Student: How can a nanobody grip a surface where greasy and aromatic side chains lie among charged ones? The target is small ribosomal subunit protein bS6 from Nitrospirota.

Target sequence: MNFYETAVILNPNSSENEMKSAIDKISSLITSNGGEILKIDNWGKRKLSYELNKQKYGLYIFFLFRSPAGTIRKIEDYFKVYDIVVKFLVIRLSKPQIATIPKNLFGDAPVNPDDINKVKEG

Starting nanobody: QVQLVESGGGLVQPGGSLRLSCAASGFNFRLSAIGWYRQAPGKQRELVARFFPLGGTEYADSVKGRFTISGDNAKNTVYLQMNSLKPEDTAVYYCNAQVFGPYFSGGGYDYWGQGTQVTVSS

Here is the predicted structure of the unmutated complex.
């Protein structure tokens, strides 16, 4: 089991329902292939520094998950053929980064809400 | 430990140029939104420019066409090229990172640098 972060750019012309369906589909692909979603963030529409298929904007969705390494190939293969996905990046977390993951993101683990909100400001 | 170290500030005449740098460590640089805010005396801190994963960008209207943000993944560094500087650009410029990953709870955590002074004066 490895931990991964992924940024996914969706077609900016997608409806809210299409976006929600895409997020659910990506999540199901992860979970049905031995993975677990820990966190999903929607950063909304952002301007791109370049045009992509005549689009100047993209819808940014981020996923934090864990899975077997073999699941990543399946996810990336799906992203290549799923029309709503314009671009993506998958990065494996390092051991120090894994050690900082709040335990409450693992479901049945004991939860301390204060640990989730602790942030170091620079 | 998340660290953001700014450099490149200084005194410059109107019409001049400066390049700010923000060296980042302690998080996944390629999956973070990193940028610059500024604060002039007696004013609230405002967004100047932000660089998003996969090449998204955002600029304040007051700097469009004059300022360019860019990133160097190999050096984990974000640059702000500031051209055609005006007295109104005088402020302390802060590097900011909105980090996705294990540090997030419900949307993202902000980290700030110490700031670097930019003064545009004849």
């Amino acid at each position: 089991m490895n931990f991964y972060e992924t940024a996914v750019i969706l077609n900016p012309n997608s409806s809210e329902n299409e976006m929600k369906s895409a997020i659910d589909k990506i999540s199901s692909l992860i979970t049905s292939n031995g993975g677990e979603i820990l966190k999903i963030d929607n950063w909304g529409k952002r301007k791109l520094s370049y045009e992509l298929n005549k689009q100047k904007y993209g819808l940014y969705i981020f996923f934090l998950f864990r899975s077997p390494a073999g699941t990543i190939r399946k996810i990336e293969d799906y992203f290549k053929v799923y029309d709503i996905v314009v671009k993506f990046l998958v990065i494996r977390l390092s051991k120090p980064q894994i050690a900082t993951i709040p335990k409450n993101l693992f479901g049945d683990a004991p939860v301390n809400p204060d640990d989730i909100n602790k942030v170091k400001e620079g | 430990q998340v660290q953001l170290v700014e450099s490149g500030g200084g005194l410059v005449q109107p019409g001049g140029s400066l390049r700010l740098s923000c060296a980042a460590s302690g998080f996944n640089f390629r999956l973070s939104a990193i940028g610059w805010y500024r604060q002039a005396p007696g004013k609230q801190r405002e967004l100047v420019a932000r660089f998003f994963p996969l090449g998204g960008t955002e600029y304040a209207d007051s700097v469009k066409g004059r300022f360019t943000i860019s990133g160097d993944n190999a050096k984990n560094t974000v640059y702000l090229q500031m051209n055609s500087l005006k007295p109104e650009d005088t402020a302390v410029y802060y590097c900011n990172a909105q980090v996705f990953g294990p540090y997030f709870s419900g949307g993202g955590y902000d980290y700030w640098g110490q700031g670097t002074q930019v003064t545009v004066s004849s």

Tutor: It must cover the nonpolar patches without stranding polar groups. All structures and outcomes here are computed predictions, not assay measurements. Numbering runs sequentially along each chain, and mutations always belong to the binder.

Student: What does p.Leu54Phe + p.Phe100Tyr + p.Pro102Leu do?

Tutor: In CDR2, Leu54 rests against target Ala7, Ile9, Lys87, Phe88 and Leu89. In CDR3, Phe100 meets target Glu5, Phe62 and Leu64, while Pro102 grazes that glutamate. The combination is predicted to impair binding. No reliable pose emerges, so the cause is unclear.

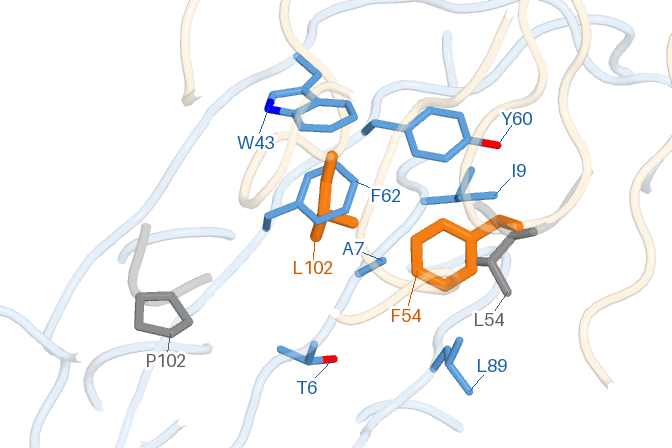
Mutations p.Leu54Phe + p.Pro102Leu near target Ile9, Trp43 and Leu89, with old side chains gray, new ones orange and target residues blue. Here and below, any dashes link polar atoms that lie close in one sampled model; the description keeps to bonds found in a majority of the models.

Student: And p.Gly56Phe + p.Phe100Ile + p.Tyr111Asn?

Tutor: Gly56's backbone hydrogen-bonds to target Tyr60, Phe100 covers target Phe62 and Leu64, and Tyr111 has no lasting contact. This design is predicted to impair binding, and its placement is uncertain. Losing either glycine's flexibility or the ring at 100 might matter.

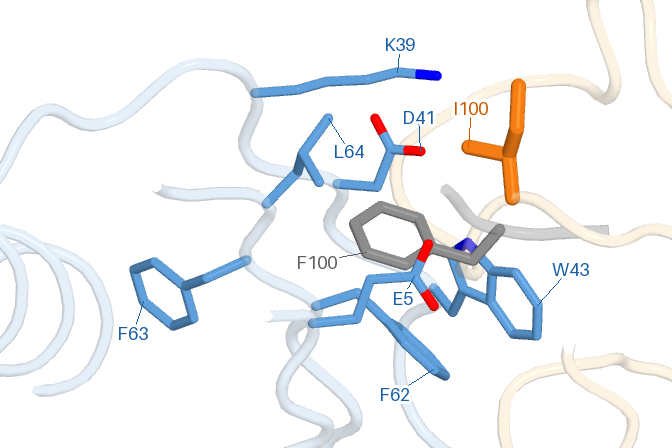
Mutation p.Phe100Ile near target Glu5, Phe62 and Leu64.

Student: What about p.Leu31Phe alone?

Tutor: Leu31, in CDR1, nestles against target Glu5, Ala7, Leu89 and Ile91. Phenylalanine is predicted to impair binding, with no dependable docking. Both residues are hydrophobic, so shape probably matters here.

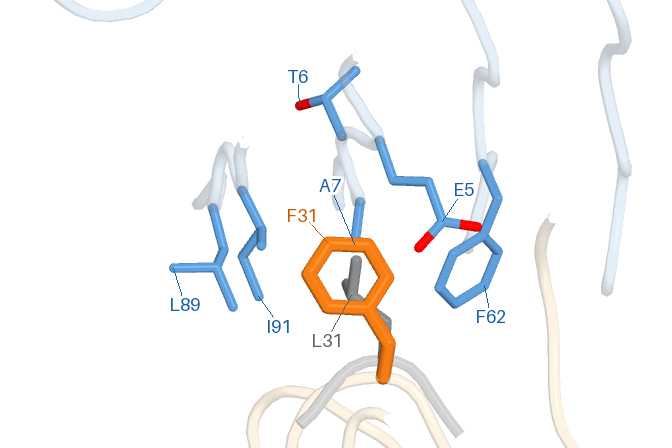
Mutation p.Leu31Phe beside target Ala7, Leu89 and Ile91.

Student: How does p.Phe52Arg + p.Asp110Glu fare?

Tutor: Phe52 lies against target Trp43, Arg46 and Tyr60; Asp110 holds no steady contact. The pair is predicted to impair binding, leaving the pose unresolved. Swapping a ring for a positive charge beside target Arg46 is a plausible cause, though not isolated.

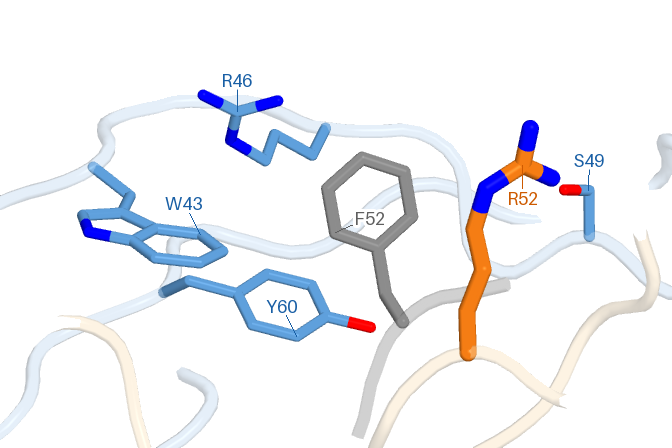
Mutation p.Phe52Arg near target Trp43, Arg46 and Tyr60.

Student: What happens with p.Leu54Phe + p.Phe104His?

Tutor: Leu54 occupies the patch around target Ile9 and Leu89, and Phe104 touches target Lys39. Together these are predicted to improve binding, giving a new lead. Phe54 keeps leucine's contacts and adds target Tyr60, His104 has no stable partner, and binder Phe100 gains a backbone hydrogen bond to target Lys39. The ring may fill the patch better, but either mutation could be responsible.

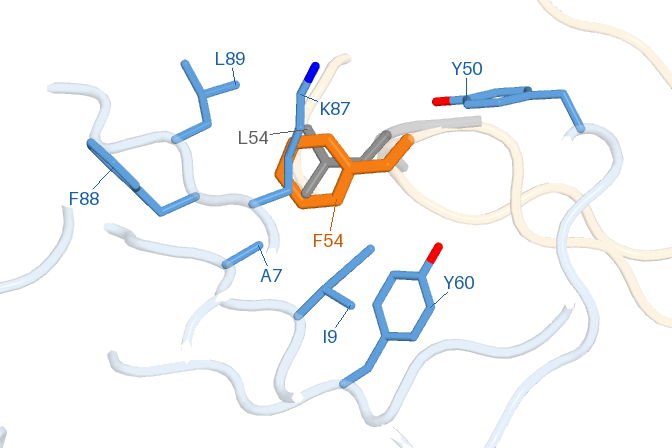
Mutation p.Leu54Phe among target Ile9, Tyr60, Phe88 and Leu89.

Student: On that lead, what of p.Gly107Asp + p.Tyr109Met?

Tutor: Gly107's backbone bonds to target Lys39, and Tyr109 leans on target Pro102. The changes are predicted to impair binding, without a trustworthy pose. CDR3 may depend on the flexible glycine or the ring against proline.

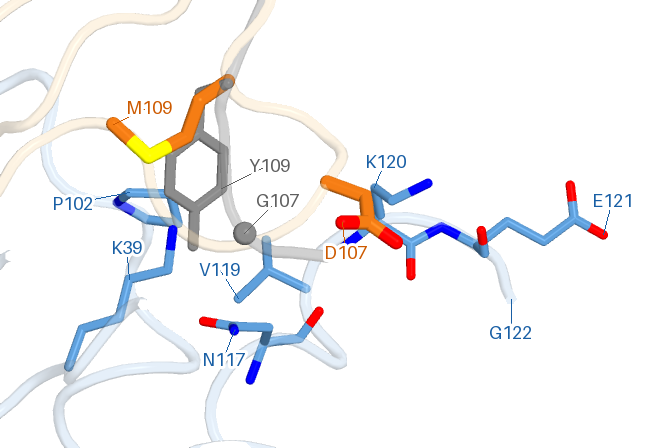
Mutations p.Gly107Asp + p.Tyr109Met near target Lys39 and Pro102.

Student: And p.Phe52Thr + p.Gly101Tyr?

Tutor: Phe52 covers target Trp43, Arg46 and Tyr60, while Gly101 brushes target Lys39, Asp41 and Trp43. This is predicted to impair binding severely. No placement is convincing; threonine may cover too little, or tyrosine may crowd the loop.

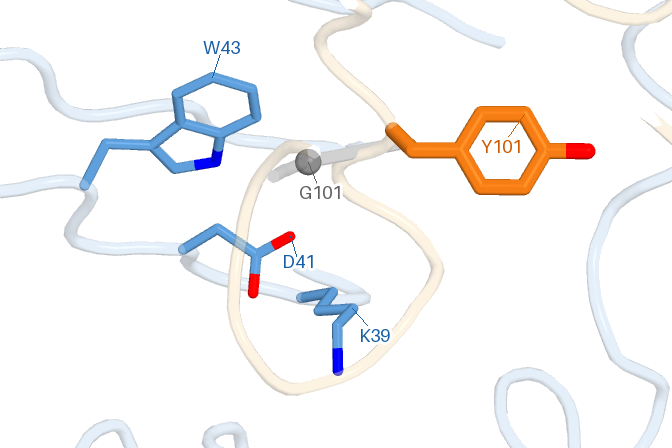
Mutation p.Gly101Tyr near target Lys39, Asp41 and Trp43.

Student: How about p.Asn28Arg?

Tutor: Asn28, in CDR1, hydrogen-bonds to target Glu5 and Gln97 and touches Ile91. Arginine is predicted to impair binding greatly, with no settled pose. Despite the nearby acid, it probably cannot reproduce the short amide's bonding geometry.

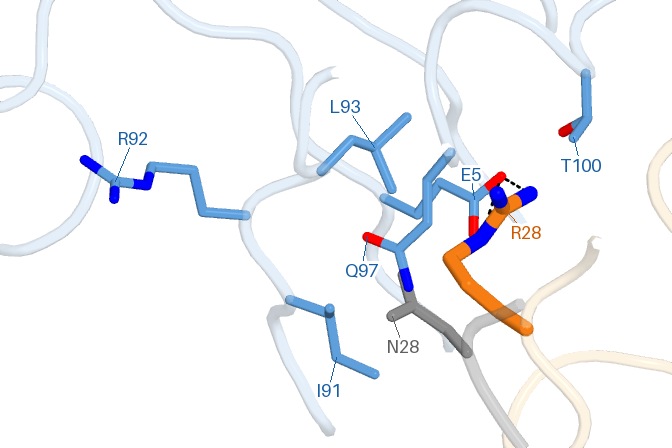
Mutation p.Asn28Arg near target Glu5, Ile91 and Gln97.

Student: What does p.Phe54Val do?

Tutor: Phe54 spans target Ala7, Ile9, Tyr60 and Lys87 through Leu89. Valine is predicted to impair binding sharply, and docking becomes uncertain. Since leucine and phenylalanine both fit, valine likely reaches too little of this patch.

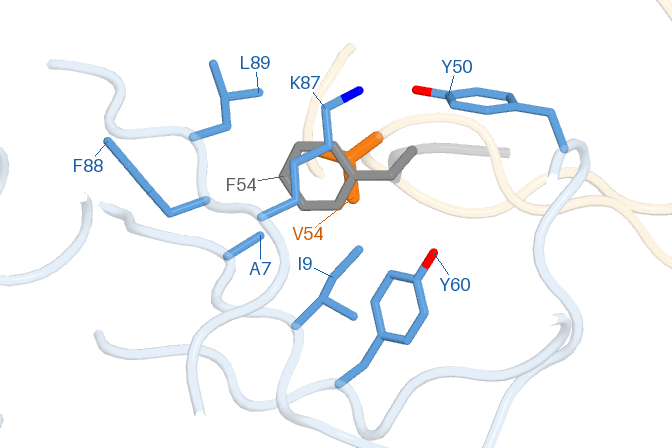
Mutation p.Phe54Val amid target Ala7, Ile9, Tyr60 and Leu89.

Student: And p.Ala33Ile + p.Pro53Trp?

Tutor: Both old residues touch target Trp43; Pro53 also meets target Phe62 and bonds through its backbone to target Tyr60. The bulkier pair is predicted to impair binding heavily. Lacking a credible pose, we can only suspect crowding or a reshaped CDR2.

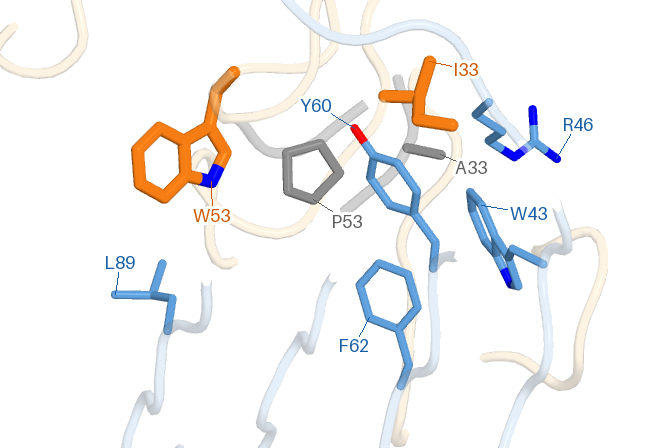
Mutations p.Ala33Ile + p.Pro53Trp near target Trp43, Tyr60 and Phe62.

Student: What about p.Leu31Lys + p.Ala33Leu?

Tutor: Leu31 sits against target Ala7, Leu89 and Ile91, and Ala33 against target Trp43. These mutations are predicted to impair binding badly, with no clear placement. Burying lysine's charge could be costly, as could enlarging alanine.

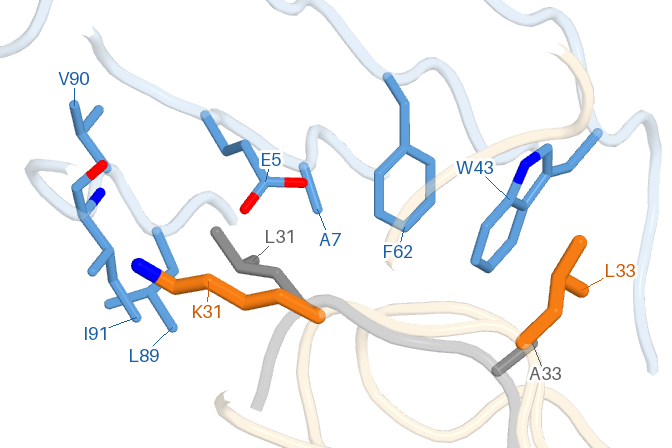
Mutations p.Leu31Lys + p.Ala33Leu near target Ala7, Trp43 and Ile91.

Student: How does p.Phe27Gln + p.Leu31Val + p.Pro53Tyr fare?

Tutor: Phe27 skims target Gln97, Leu31 covers target Leu89 and Ile91, and Pro53 adjoins target Trp43, Tyr60 and Phe62. The trio is predicted to impair binding substantially. The pose is doubtful, and disturbed packing in either loop could explain it.

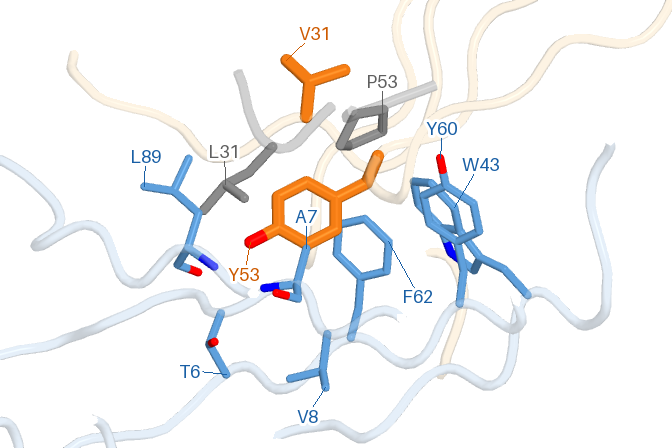
Mutations p.Leu31Val + p.Pro53Tyr near target Ala7, Tyr60 and Leu89.

Student: And p.Phe52Ser + p.Phe54Tyr + p.Gly106Ile?

Tutor: The phenylalanines flank target Tyr60, with Phe52 on target Trp43 and Phe54 on target Ile9; Gly106 lacks a steady partner. This set is predicted to impair binding markedly, yielding no firm pose. Removing one ring and adding a hydroxyl to the other may spoil nonpolar packing.

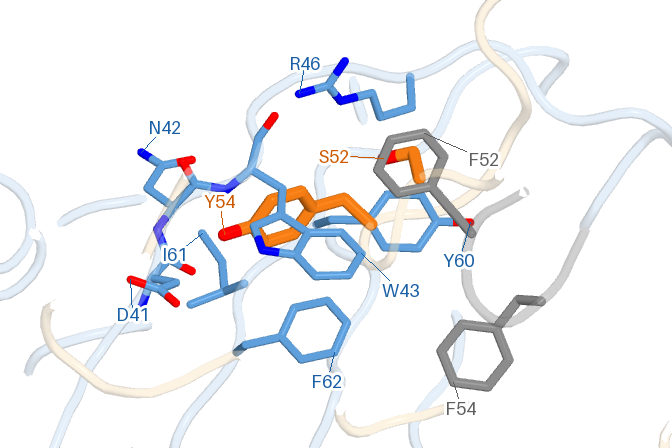
Mutations p.Phe52Ser + p.Phe54Tyr near target Trp43, Arg46 and Tyr60.

Student: What happens with p.Tyr103Arg?

Tutor: Tyr103, in CDR3, makes no persistent target contact. Arginine is predicted to improve binding greatly, and this becomes the current lead. Arg103 has no steady partner either, but binder Thr57 and Tyr109 gain hydrogen bonds to the backbones of target Lys47 and Thr100, respectively, and binder Phe100 reaches target Pro102. The effect seems indirect, perhaps through loop shape.

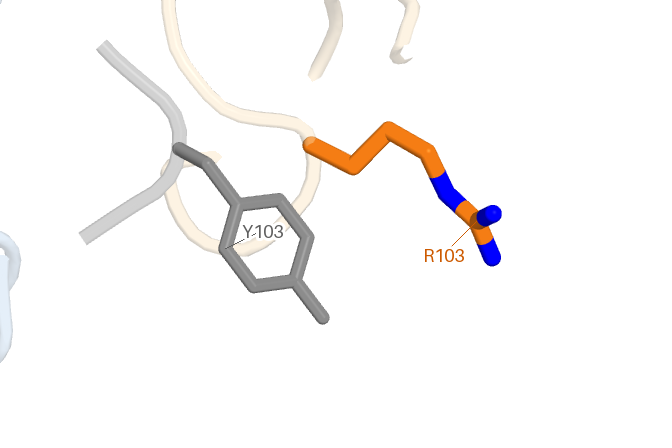
Mutation p.Tyr103Arg, with no target residue close enough to draw.

Student: What of p.Thr57Ile + p.Phe100Tyr + p.Pro102Leu?

Tutor: Thr57 bonds to target Lys47's backbone. Phe100 touches target Glu5, Leu64, Leu93, Ile101 and Pro102, and both it and binder Pro102 make backbone bonds to target Lys39. The three are predicted to improve binding and are carried forward.

Ile57 retains the backbone-to-backbone bond and lies along target Lys47, Leu48 and Ser49. Tyr100 adds hydrogen bonds to target Thr100 and Gln97's backbone, while Leu102 covers target Trp43 and makes a backbone bond to target Asp41. Extra packing and a satisfied hydroxyl may both help. The mutations at 100 and 102 also appear in the first design, so context evidently matters.

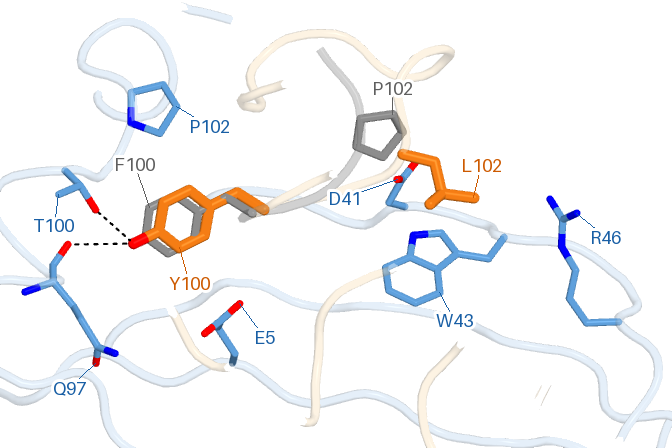
Mutations p.Phe100Tyr + p.Pro102Leu near target Asp41, Trp43, Gln97 and Thr100.

Student: And p.His104Glu?

Tutor: His104 has no enduring target contact. Glutamate is predicted to leave binding essentially unchanged, so the current lead stays. It forms a salt bridge with target Arg46, but binder Pro53 loses target Ala7 and Tyr109 loses its bond to target Thr100. These changes may cancel, and exposed salt bridges often contribute little.

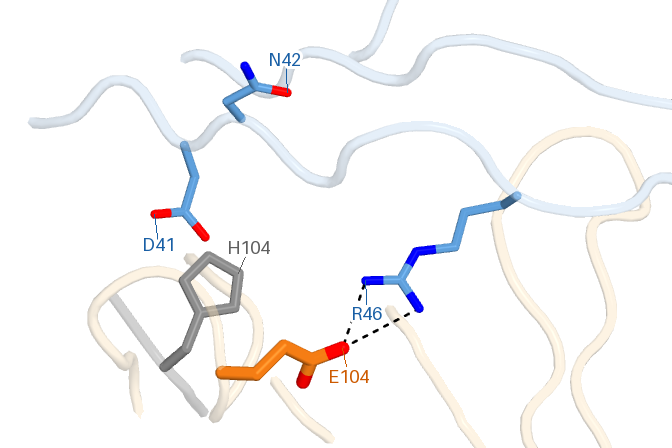
Mutation p.His104Glu near target Asp41 and Arg46.

Student: How about p.Ser32Ala + p.Gly107Ser + p.Tyr111Asp?

Tutor: Only Gly107 touches the target, lightly, at its Lys39, Pro102, Asn104 and Leu105. The design is predicted to impair binding severely. None of the replacements holds a contact, and the pose shifts: binder Ile57 leaves target Leu48, while Tyr100 and Leu102 lose backbone bonds to target Lys39 and Asp41. The original residues may support the loops' shapes.

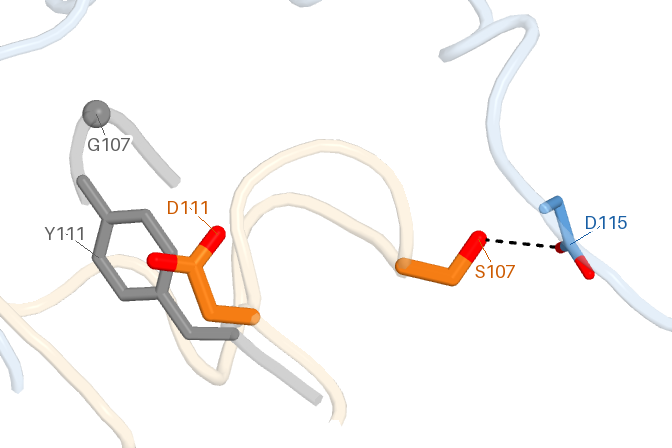
Mutations p.Gly107Ser + p.Tyr111Asp, shown with target Asp115.

Student: What does p.Phe52Trp + p.Pro53Phe + p.Phe54Val do?

Tutor: These CDR2 residues cover the target from Trp43 and Tyr60 across to Ile9 and Leu89. Replacing them is predicted to impair binding strongly, with no believable pose. Valine at 54 is unfavorable even alone, so the others' roles remain unclear.

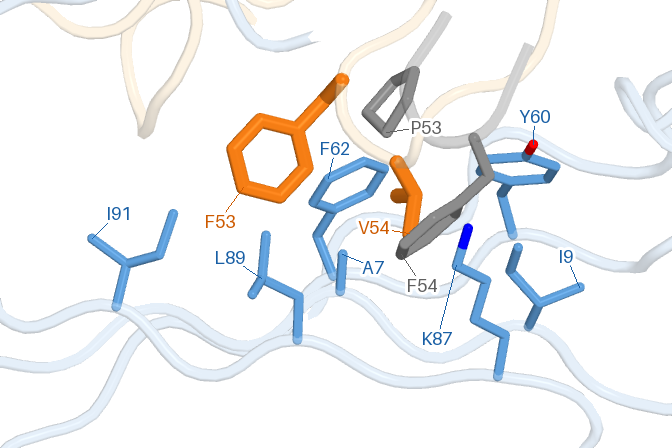
Mutations p.Pro53Phe + p.Phe54Val near target Ala7, Ile9, Tyr60 and Leu89.

Student: Which design comes out best overall?

Tutor: The one carrying p.Leu54Phe + p.Thr57Ile + p.Phe100Tyr + p.Pro102Leu + p.Tyr103Arg + p.Phe104His. It is predicted to bind far better than the start, with a confidently modelled interface.

Final nanobody: QVQLVESGGGLVQPGGSLRLSCAASGFNFRLSAIGWYRQAPGKQRELVARFFPFGGIEYADSVKGRFTISGDNAKNTVYLQMNSLKPEDTAVYYCNAQVYGLRHSGGGYDYWGQGTQVTVSS

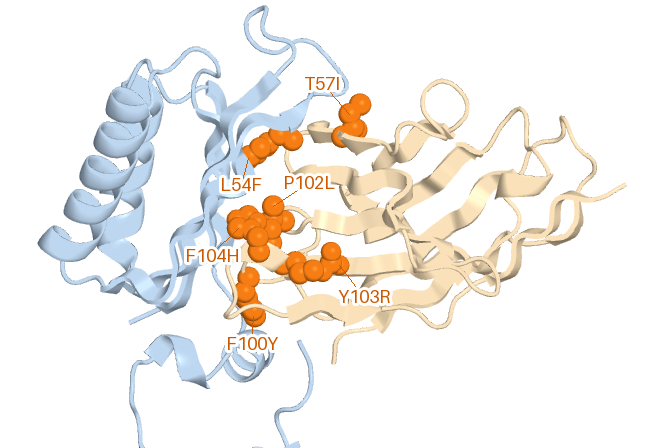
The final complex, with the target pale blue, the binder pale orange and side chains that differ from the start as orange spheres.

Student: So what does this target want?

Tutor: The predictions favor fitted hydrophobic side chains on its strands: binder Leu31 against target Leu89 and Ile91, Phe52 and Pro53 against target Trp43 and Tyr60, and Phe54 against target Ala7, Ile9 and Leu89. Around these, they favor a short amide at binder 28 for target Glu5 and Gln97, and retain CDR2's backbone bonds to target Lys47 and Ser49 and binder Glu58's salt bridge with target Arg46. Binder Ile57, Tyr100 and Leu102 are favored as a group, and Arg103 despite lacking a steady contact.

They disfavor phenylalanine at binder 31, valine at 54 and arginine at 28. Every design replacing binder Phe52, Pro53, Ala33 or a glycine is also predicted to impair binding, though always with other mutations present, so those are best preserved.